Designing a minibinder against a DUF4433 domain-containing protein

The surface that the binder covered on this target, a DUF4433 domain-containing protein from the Bacteroidota/Chlorobiota group, had three parts: a strand available for backbone pairing, a patch rich in aromatic side chains, and a helix bearing both nonpolar and charged residues.

Target sequence: MAVPDPIWLFRITHIANLEHDLKHGLVNAKSIHANPNYIQIGDSSLINIRKEIQAPDPPGGTLADYIPFYLGPRSPMLFQIASGWEDIQKYPQVEIIYYISSLPVIKQHGLEYFFTDGHARSSTSIKYINDADFDKLDWDTIYATYWKSDEEDLRRKEKKQSELLVKQFVPFSCIQYLGVYNKKAEGKV

Starting binder, 65 residues: MKNKFPIPPDLKEFFSGSKYAVLFYKDEEDIFTAYVPSKDLAEKLKKILESQGYKVEVRELDLNQ

Here is the predicted structure of the unmutated complex.
Amino acid sequence: MAVPDPIWLFRITHIANLEHDLKHGLVNAKSIHANPNYIQIGDSSLINIRKEIQAPDPPGGTLADYIPFYLGPRSPMLFQIASGWEDIQKYPQVEIIYYISSLPVIKQHGLEYFFTDGHARSSTSIKYINDADFDKLDWDTIYATYWKSDEEDLRRKEKKQSELLVKQFVPFSCIQYLGVYNKKAEGKV
Amino acid sequence: MKNKFPIPPDLKEFFSGSKYAVLFYKDEEDIFTAYVPSKDLAEKLKKILESQGYKVEVRELDLNQ
Repeated sequence: MAVPDPIWLFRITHIANLEHDLKHGLVNAKSIHANPNYIQIGDSSLINIRKEIQAPDPPGGTLADYIPFYLGPRSPMLFQIASGWEDIQKYPQVEIIYYISSLPVIKQHGLEYFFTDGHARSSTSIKYINDADFDKLDWDTIYATYWKSDEEDLRRKEKKQSELLVKQFVPFSCIQYLGVYNKKAEGKV
Repeated sequence: MKNKFPIPPDLKEFFSGSKYAVLFYKDEEDIFTAYVPSKDLAEKLKKILESQGYKVEVRELDLNQ
């Protein structure tokens, strides 16, 4: 599969965060506008790890300085939250929402970013800073409905978690679409 | 205000389970669309958006026509 045109960006959050995000945009935890009532979706034990992982320089800092987006529409995180795989699921499916942006919009706002060929926290993921490197991502896997790693692809789950990370702040004007989770958008196991 | 809800072709499958569109805006230049699977959720989202000063319109989708 060729690099998407445009490259779409997908962020999963809880509906309770929407009001604050509408007021202040998407902010990192260091912002003076950080949401004191933020509802973290996913594995909350990983929040502190983000402070210890360096971003590429440029744009610099740690992963805690960034607003992450998935590069694919059906991340394993979404399926795990919705299906009750392991102890991660904390919320009903109807409370799970998406923000959808695109790389052209991020660039038009002059925002700094980098991207990865797997989950940004993973030691096996490569971090890229140049747009020329988007063709190094496995876009077929990123957009596939099937996400489990197996003998055909030991890194399939990791590759489906490829991310684009925007430094510091994303104004809500960058969000082009919102969606609420539904079963027809669910990836396959 | 536009009456169409353009979904880019490469996002069509992602939104295929949605039954309602929630349009919201403060002025006509920044029009946002949220796709939701039920009327109850569309009304909840509408209340949140109105509390933030957005004008909101809820429409039932028929993505098969």

At the start, the binder's second strand paired with target Leu178 and Val180. A binder loop lay over target Trp8, Phe10, Tyr98 and Ile100, and the binder's first helix met target Ile15 and Glu19. All structures and binding outcomes described here were computed, not measured.

1. The first mutant changed binder Leu11 to Ala, Leu45 to Glu and Ser51 to Leu. Leu11 had rested on target Trp8 and Phe10, Leu45 had grazed target Leu18, and Ser51 had no lasting contact. Predicted binding was far weaker, so the starting design remained the running best. The mutant could not be placed reliably on the target. Lost packing against the aromatic rings and a charge beside a nonpolar residue were both plausible causes.

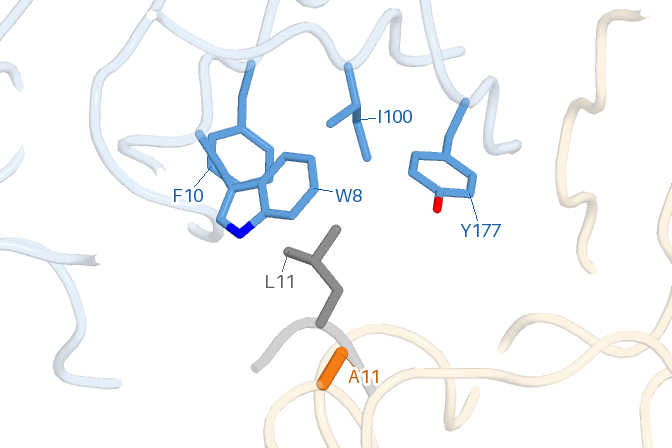
Binder Leu11 to Ala, overlaid on the earlier pose, with the old side chain gray, the new one orange, and target Trp8, Phe10, Ile100 and Tyr177 blue. Only one of the repeated predictions is pictured each time, with dashes for its possible hydrogen bonds; the text counts only contacts that most of the models share.

2. Binder Thr33, whose backbone had hydrogen-bonded to that of target Leu178, was changed to Val. The change was predicted to be tolerated, without gain, and was not kept. Valine made the same backbone bond, suggesting that the threonine hydroxyl mattered little.

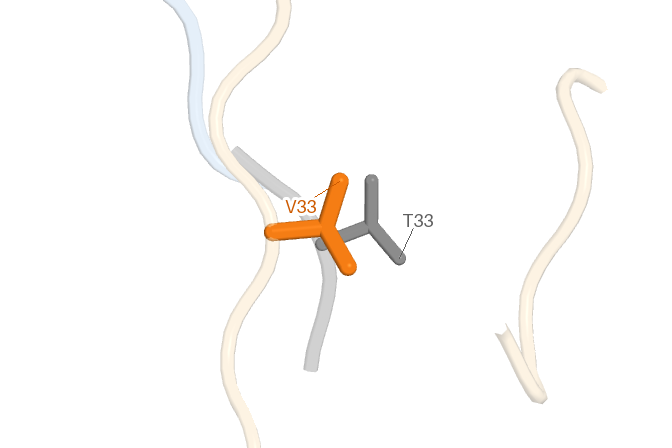
Binder Thr33 to Val, with no target residue near enough to draw.

3. Three changes fell in the binder's first helix: Leu41 to Ile, Lys44 to Arg and Leu45 to Ile. Leu41 had lain against target Val180 and Leu45 had brushed target Leu18, while Lys44 had no steady partner. The mutant came out ahead in the prediction and became the running best. Ile41 now met target Val94, and both Arg44 and Ile45 reached target Ile15. Fuller coverage of this nonpolar surface may have helped, though no single change could be credited.

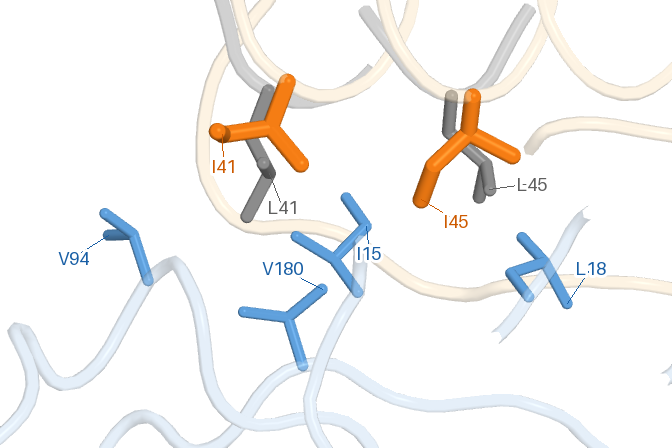
Binder Leu41 to Ile and Leu45 to Ile, with target Ile15, Leu18, Val94 and Val180.

4. Binder Phe32, which had lightly touched target Phe172, Ser173 and Ile175, was changed to His. The calculation favored this, and it was carried forward. Histidine sat against target Ser173 and hydrogen-bonded to the backbone of Ile175. Its ring nitrogen probably satisfied a polar group that phenylalanine could not.

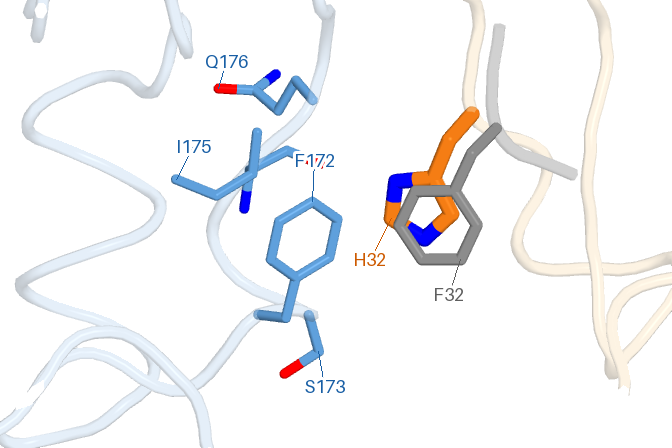
Binder Phe32 to His, beside target Phe172, Ser173, Ile175 and Gln176.

5. The next mutant changed binder Glu29 to His, Tyr35 to Phe and Gln52 to Arg. Glu29 had no stable contact, while Tyr35 had leaned on target Tyr177 and paired with the backbone of Leu178 and Val180. Gln52 had hydrogen-bonded to target Glu19 and touched Leu22. Predicted binding was stronger, and all three were kept. His29 grazed target Ser173, Phe35 preserved the tyrosine's contacts, and Arg52 lost the hydrogen bond but reached target Lys23, a like charge. Binder His32 also gained target Phe172, and binder Thr33 added a backbone bond to target Gln176, so a better seated strand was one possible explanation.

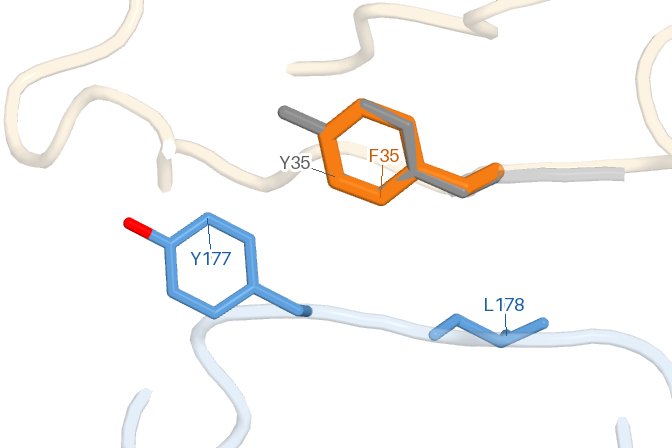
Binder Tyr35 to Phe, with target Tyr177 and Leu178.

6. Binder Leu11 to Met, Thr33 to Ser and Phe35 to Val came together. All three old residues had touched target Tyr177. Leu11 had also met target Trp8 and Phe10, and the other two had paired with the target strand. The calculation strongly disfavored this mutant, and it was dropped. All three positions lost Tyr177, and Ser33 lost its backbone bonds, although Val35 kept its own. Serine's lower strand propensity and the reduced packing may both have contributed.

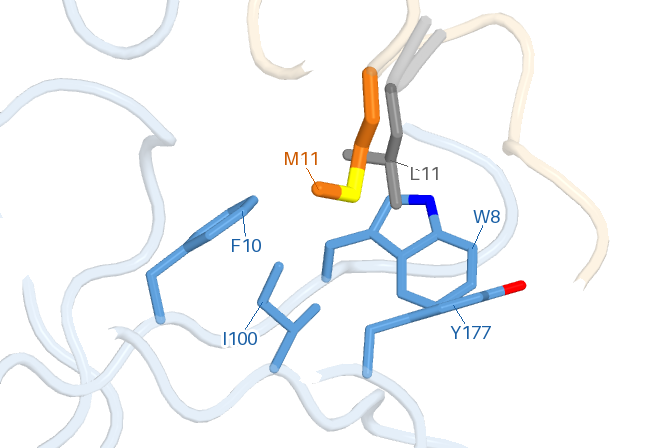
Binder Leu11 to Met, among target Trp8, Phe10, Ile100 and Tyr177.

7. This mutant changed binder Leu49 to Val and Ser51 to Lys. Leu49 had rested on target Leu22, and Ser51 had only skimmed target Glu19. The pair was predicted to be advantageous and entered the running best. Val49 retained its partner, Lys51 formed a salt bridge with target Glu19, and binder Ile48 settled against target Ile15. The new charge pair was a likely contributor, but was not tested alone.

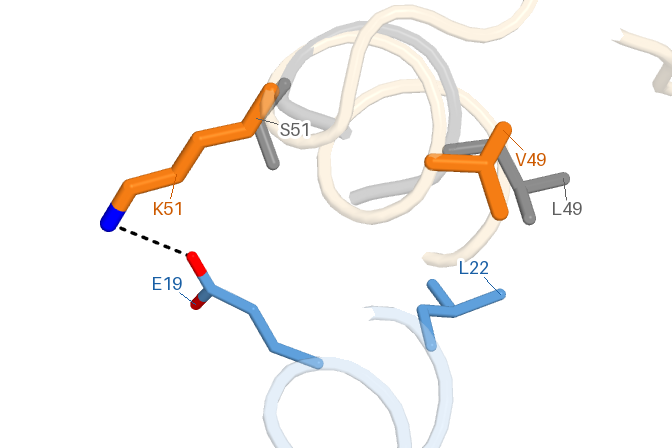
Binder Leu49 to Val and Ser51 to Lys, with target Glu19 and Leu22.

8. Binder Ala34 to Ser was combined with Arg44 to Tyr. Ala34 had contacted target Leu178, and Arg44 target Ile15. Predicted binding was weaker, and neither was kept. Tyr44 still met Ile15, but Ser34 scarcely reached Leu178. Binder Ile48 lost target Ile15, and binder Arg52 lost target Glu19. A hydroxyl may have suited the leucine poorly, or the bulky ring may have shifted the helix.

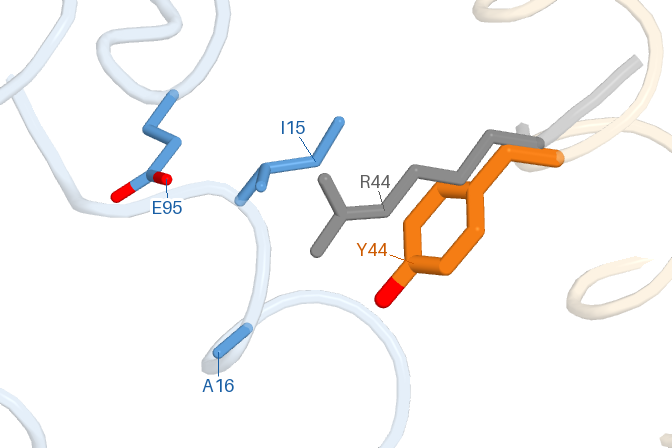
Binder Arg44 to Tyr, near target Ile15, Ala16 and Glu95.

9. Next came binder Pro37 to Phe and Arg52 to Leu. Pro37 had touched target Val180, and Arg52 had stretched across target Glu19, Leu22 and Lys23. The mutant came out about level in the prediction, and the running best stood. Phe37 added target Gln93, Val94 and Asn182, and Leu52 covered the same residues as arginine. Contacts lost by binder Phe14, His32 and Val49 perhaps offset the gains.

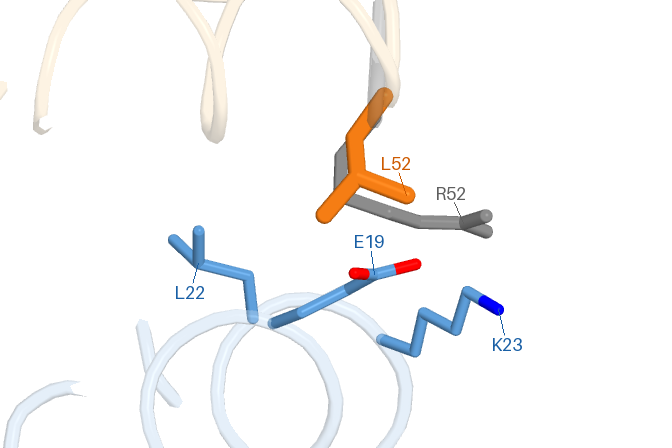
Binder Arg52 to Leu, against target Glu19, Leu22 and Lys23.

10. Binder Phe15 to Tyr was paired with Ile31 to Trp. Phe15 had lain on target Ile100 and Tyr177, while Ile31 had brushed target Ile175 and Gln176. The pair was disfavored by the calculation and set aside. Tyr15 kept Ile100 but lost Tyr177, and Trp31 gained no contact for its size. The added hydroxyl may have fitted this largely nonpolar site poorly, though the tryptophan could also have been responsible.

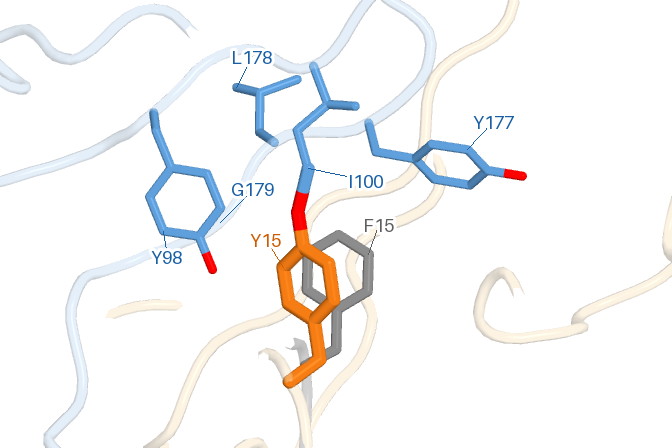
Binder Phe15 to Tyr, with target Tyr98, Ile100, Tyr177 and Leu178.

11. This mutant changed binder His32 to Tyr and Arg52 to Gln. His32 had touched target Phe172 and Ser173 and bonded to the Ile175 backbone, while Arg52 had spanned target Glu19, Leu22 and Lys23. It came out behind in the prediction and was not adopted. Gln52 hydrogen-bonded to target Glu19, but Tyr32 lacked histidine's bond, and binder Thr33 lost its bond to target Gln176. Looser pairing at this end of the strand was a plausible cause.

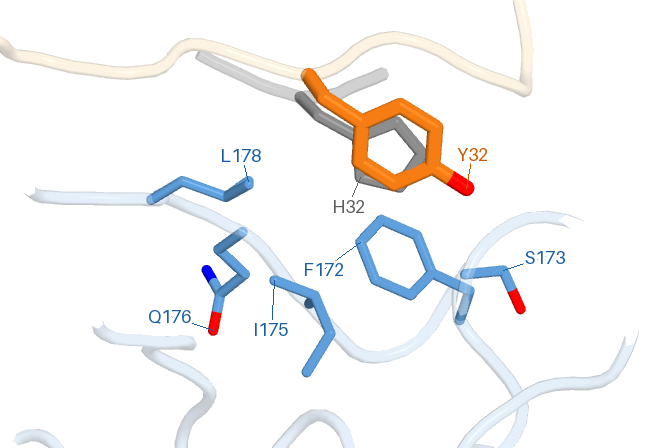
Binder His32 to Tyr, beside target Phe172, Ser173, Ile175 and Gln176.

12. Binder Phe15, which had rested on target Ile100 and Tyr177, was changed to Asn. This was predicted to be damaging, so phenylalanine stayed. Asn15 hydrogen-bonded to target Tyr98 but gave up the ring's packing, and binder Glu13 lost its salt bridge to target Arg74. The polar bond apparently could not replace buried nonpolar surface.

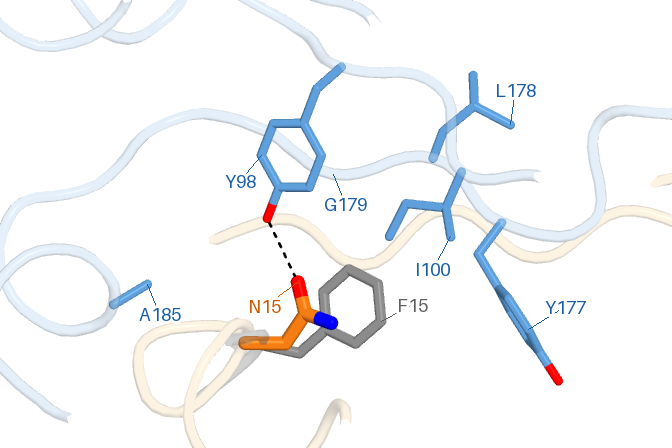
Binder Phe15 to Asn, with target Tyr98, Ile100, Tyr177 and Leu178.

13. Binder Lys4 to Leu, Ser18 to Ala and Asp40 to Lys altered residues with no persistent target contact. Predicted binding was essentially unchanged, and none was retained. The new side chains also stayed clear of the target, which probably explained the result.

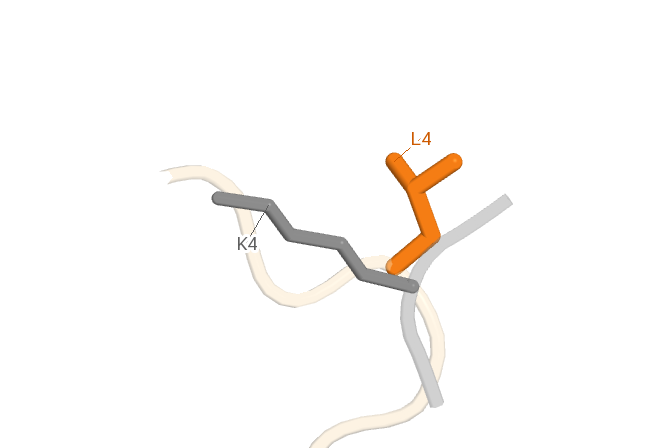
Binder Lys4 to Leu, with no target residue close enough to show.

14. Binder Pro6 to Ala and Ser18 to Ala altered loop residues that likewise had no steady target partner. The calculation favored this mutant, making it the running best. Neither alanine engaged the target, but binder Phe15 gained target Leu178, and binder Arg52 formed a salt bridge with target Glu19. The loop may have resettled, but the contacts gave no direct explanation.

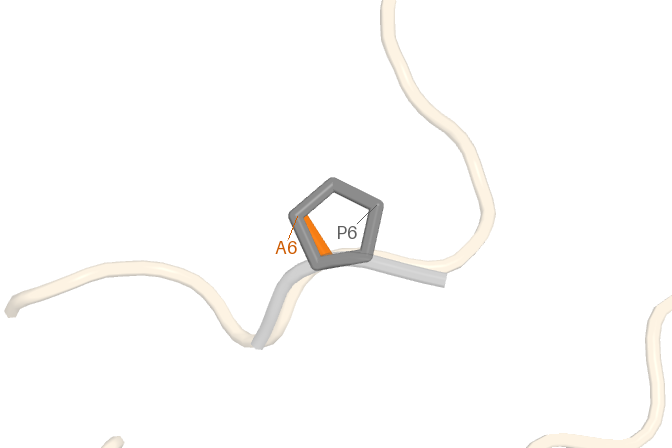
Binder Pro6 to Ala, with no target residue within drawing range.

15. Binder Phe14 to Tyr, His32 to Leu and Thr33 to His were made together. Phe14 had nestled among target Phe10, Pro73, Tyr98 and Ile100. His32 had bonded to the backbone of target Ile175, and Thr33 to that of target Gln176 and Leu178. The mutant came out far behind in the prediction and was discarded. Tyr14 kept only Pro73, and the bonds to Ile175 and Gln176 disappeared. The loop and strand were probably disturbed at once, though the cost could not be apportioned.

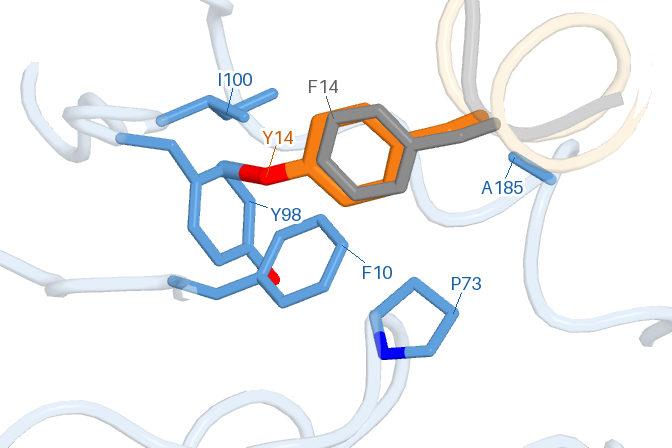
Binder Phe14 to Tyr, among target Phe10, Pro73, Tyr98 and Ile100.

The best design overall was mutant 14, with far stronger predicted binding than the start. It carried the changes from mutants 3, 4, 5, 7 and 14.

Final binder: MKNKFAIPPDLKEFFSGAKYAVLFYKDEHDIHTAFVPSKDIAERIKKIVEKRGYKVEVRELDLNQ

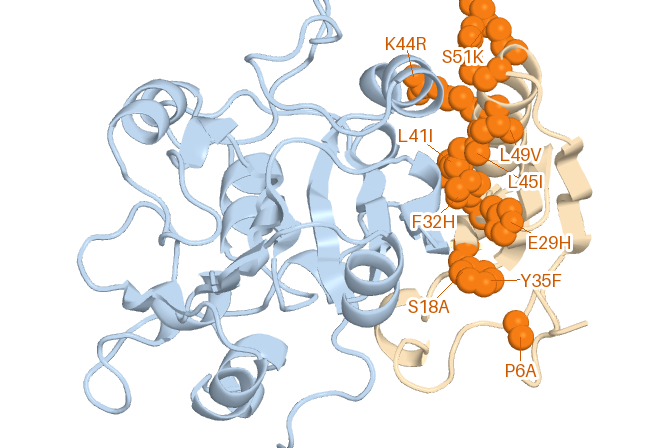
The whole final complex, with the target pale blue, the binder pale orange, and side chains that differ from the start as orange spheres.

Over the target's aromatic patch, the predictions favored a nonpolar binder loop bearing Leu11, Phe14 and Phe15. The evidence was clearest at position 15, where asparagine alone weakened predicted binding. Tyrosine at 14 or 15, and alanine or methionine at 11, were disfavored in combination with other changes.

Along target Gln176 to Val180, the predictions favored intact backbone pairing, with binder His32 bonding to target Ile175, a beta-branched Thr or Val at binder position 33, a small Ala at 34 and an aromatic ring at 35. Mutants that lost hydrogen bonds from binder positions 32 or 33 fell behind.

For the binder's helix, they favored aliphatic side chains at 41, 45, 48 and 49, Arg44 against target Ile15, and Lys51 beside target Glu19, while the need for a charge at binder position 52 was less clear. They argued against polar replacements at nonpolar contacts, and against assuming that a larger side chain would bring a gain.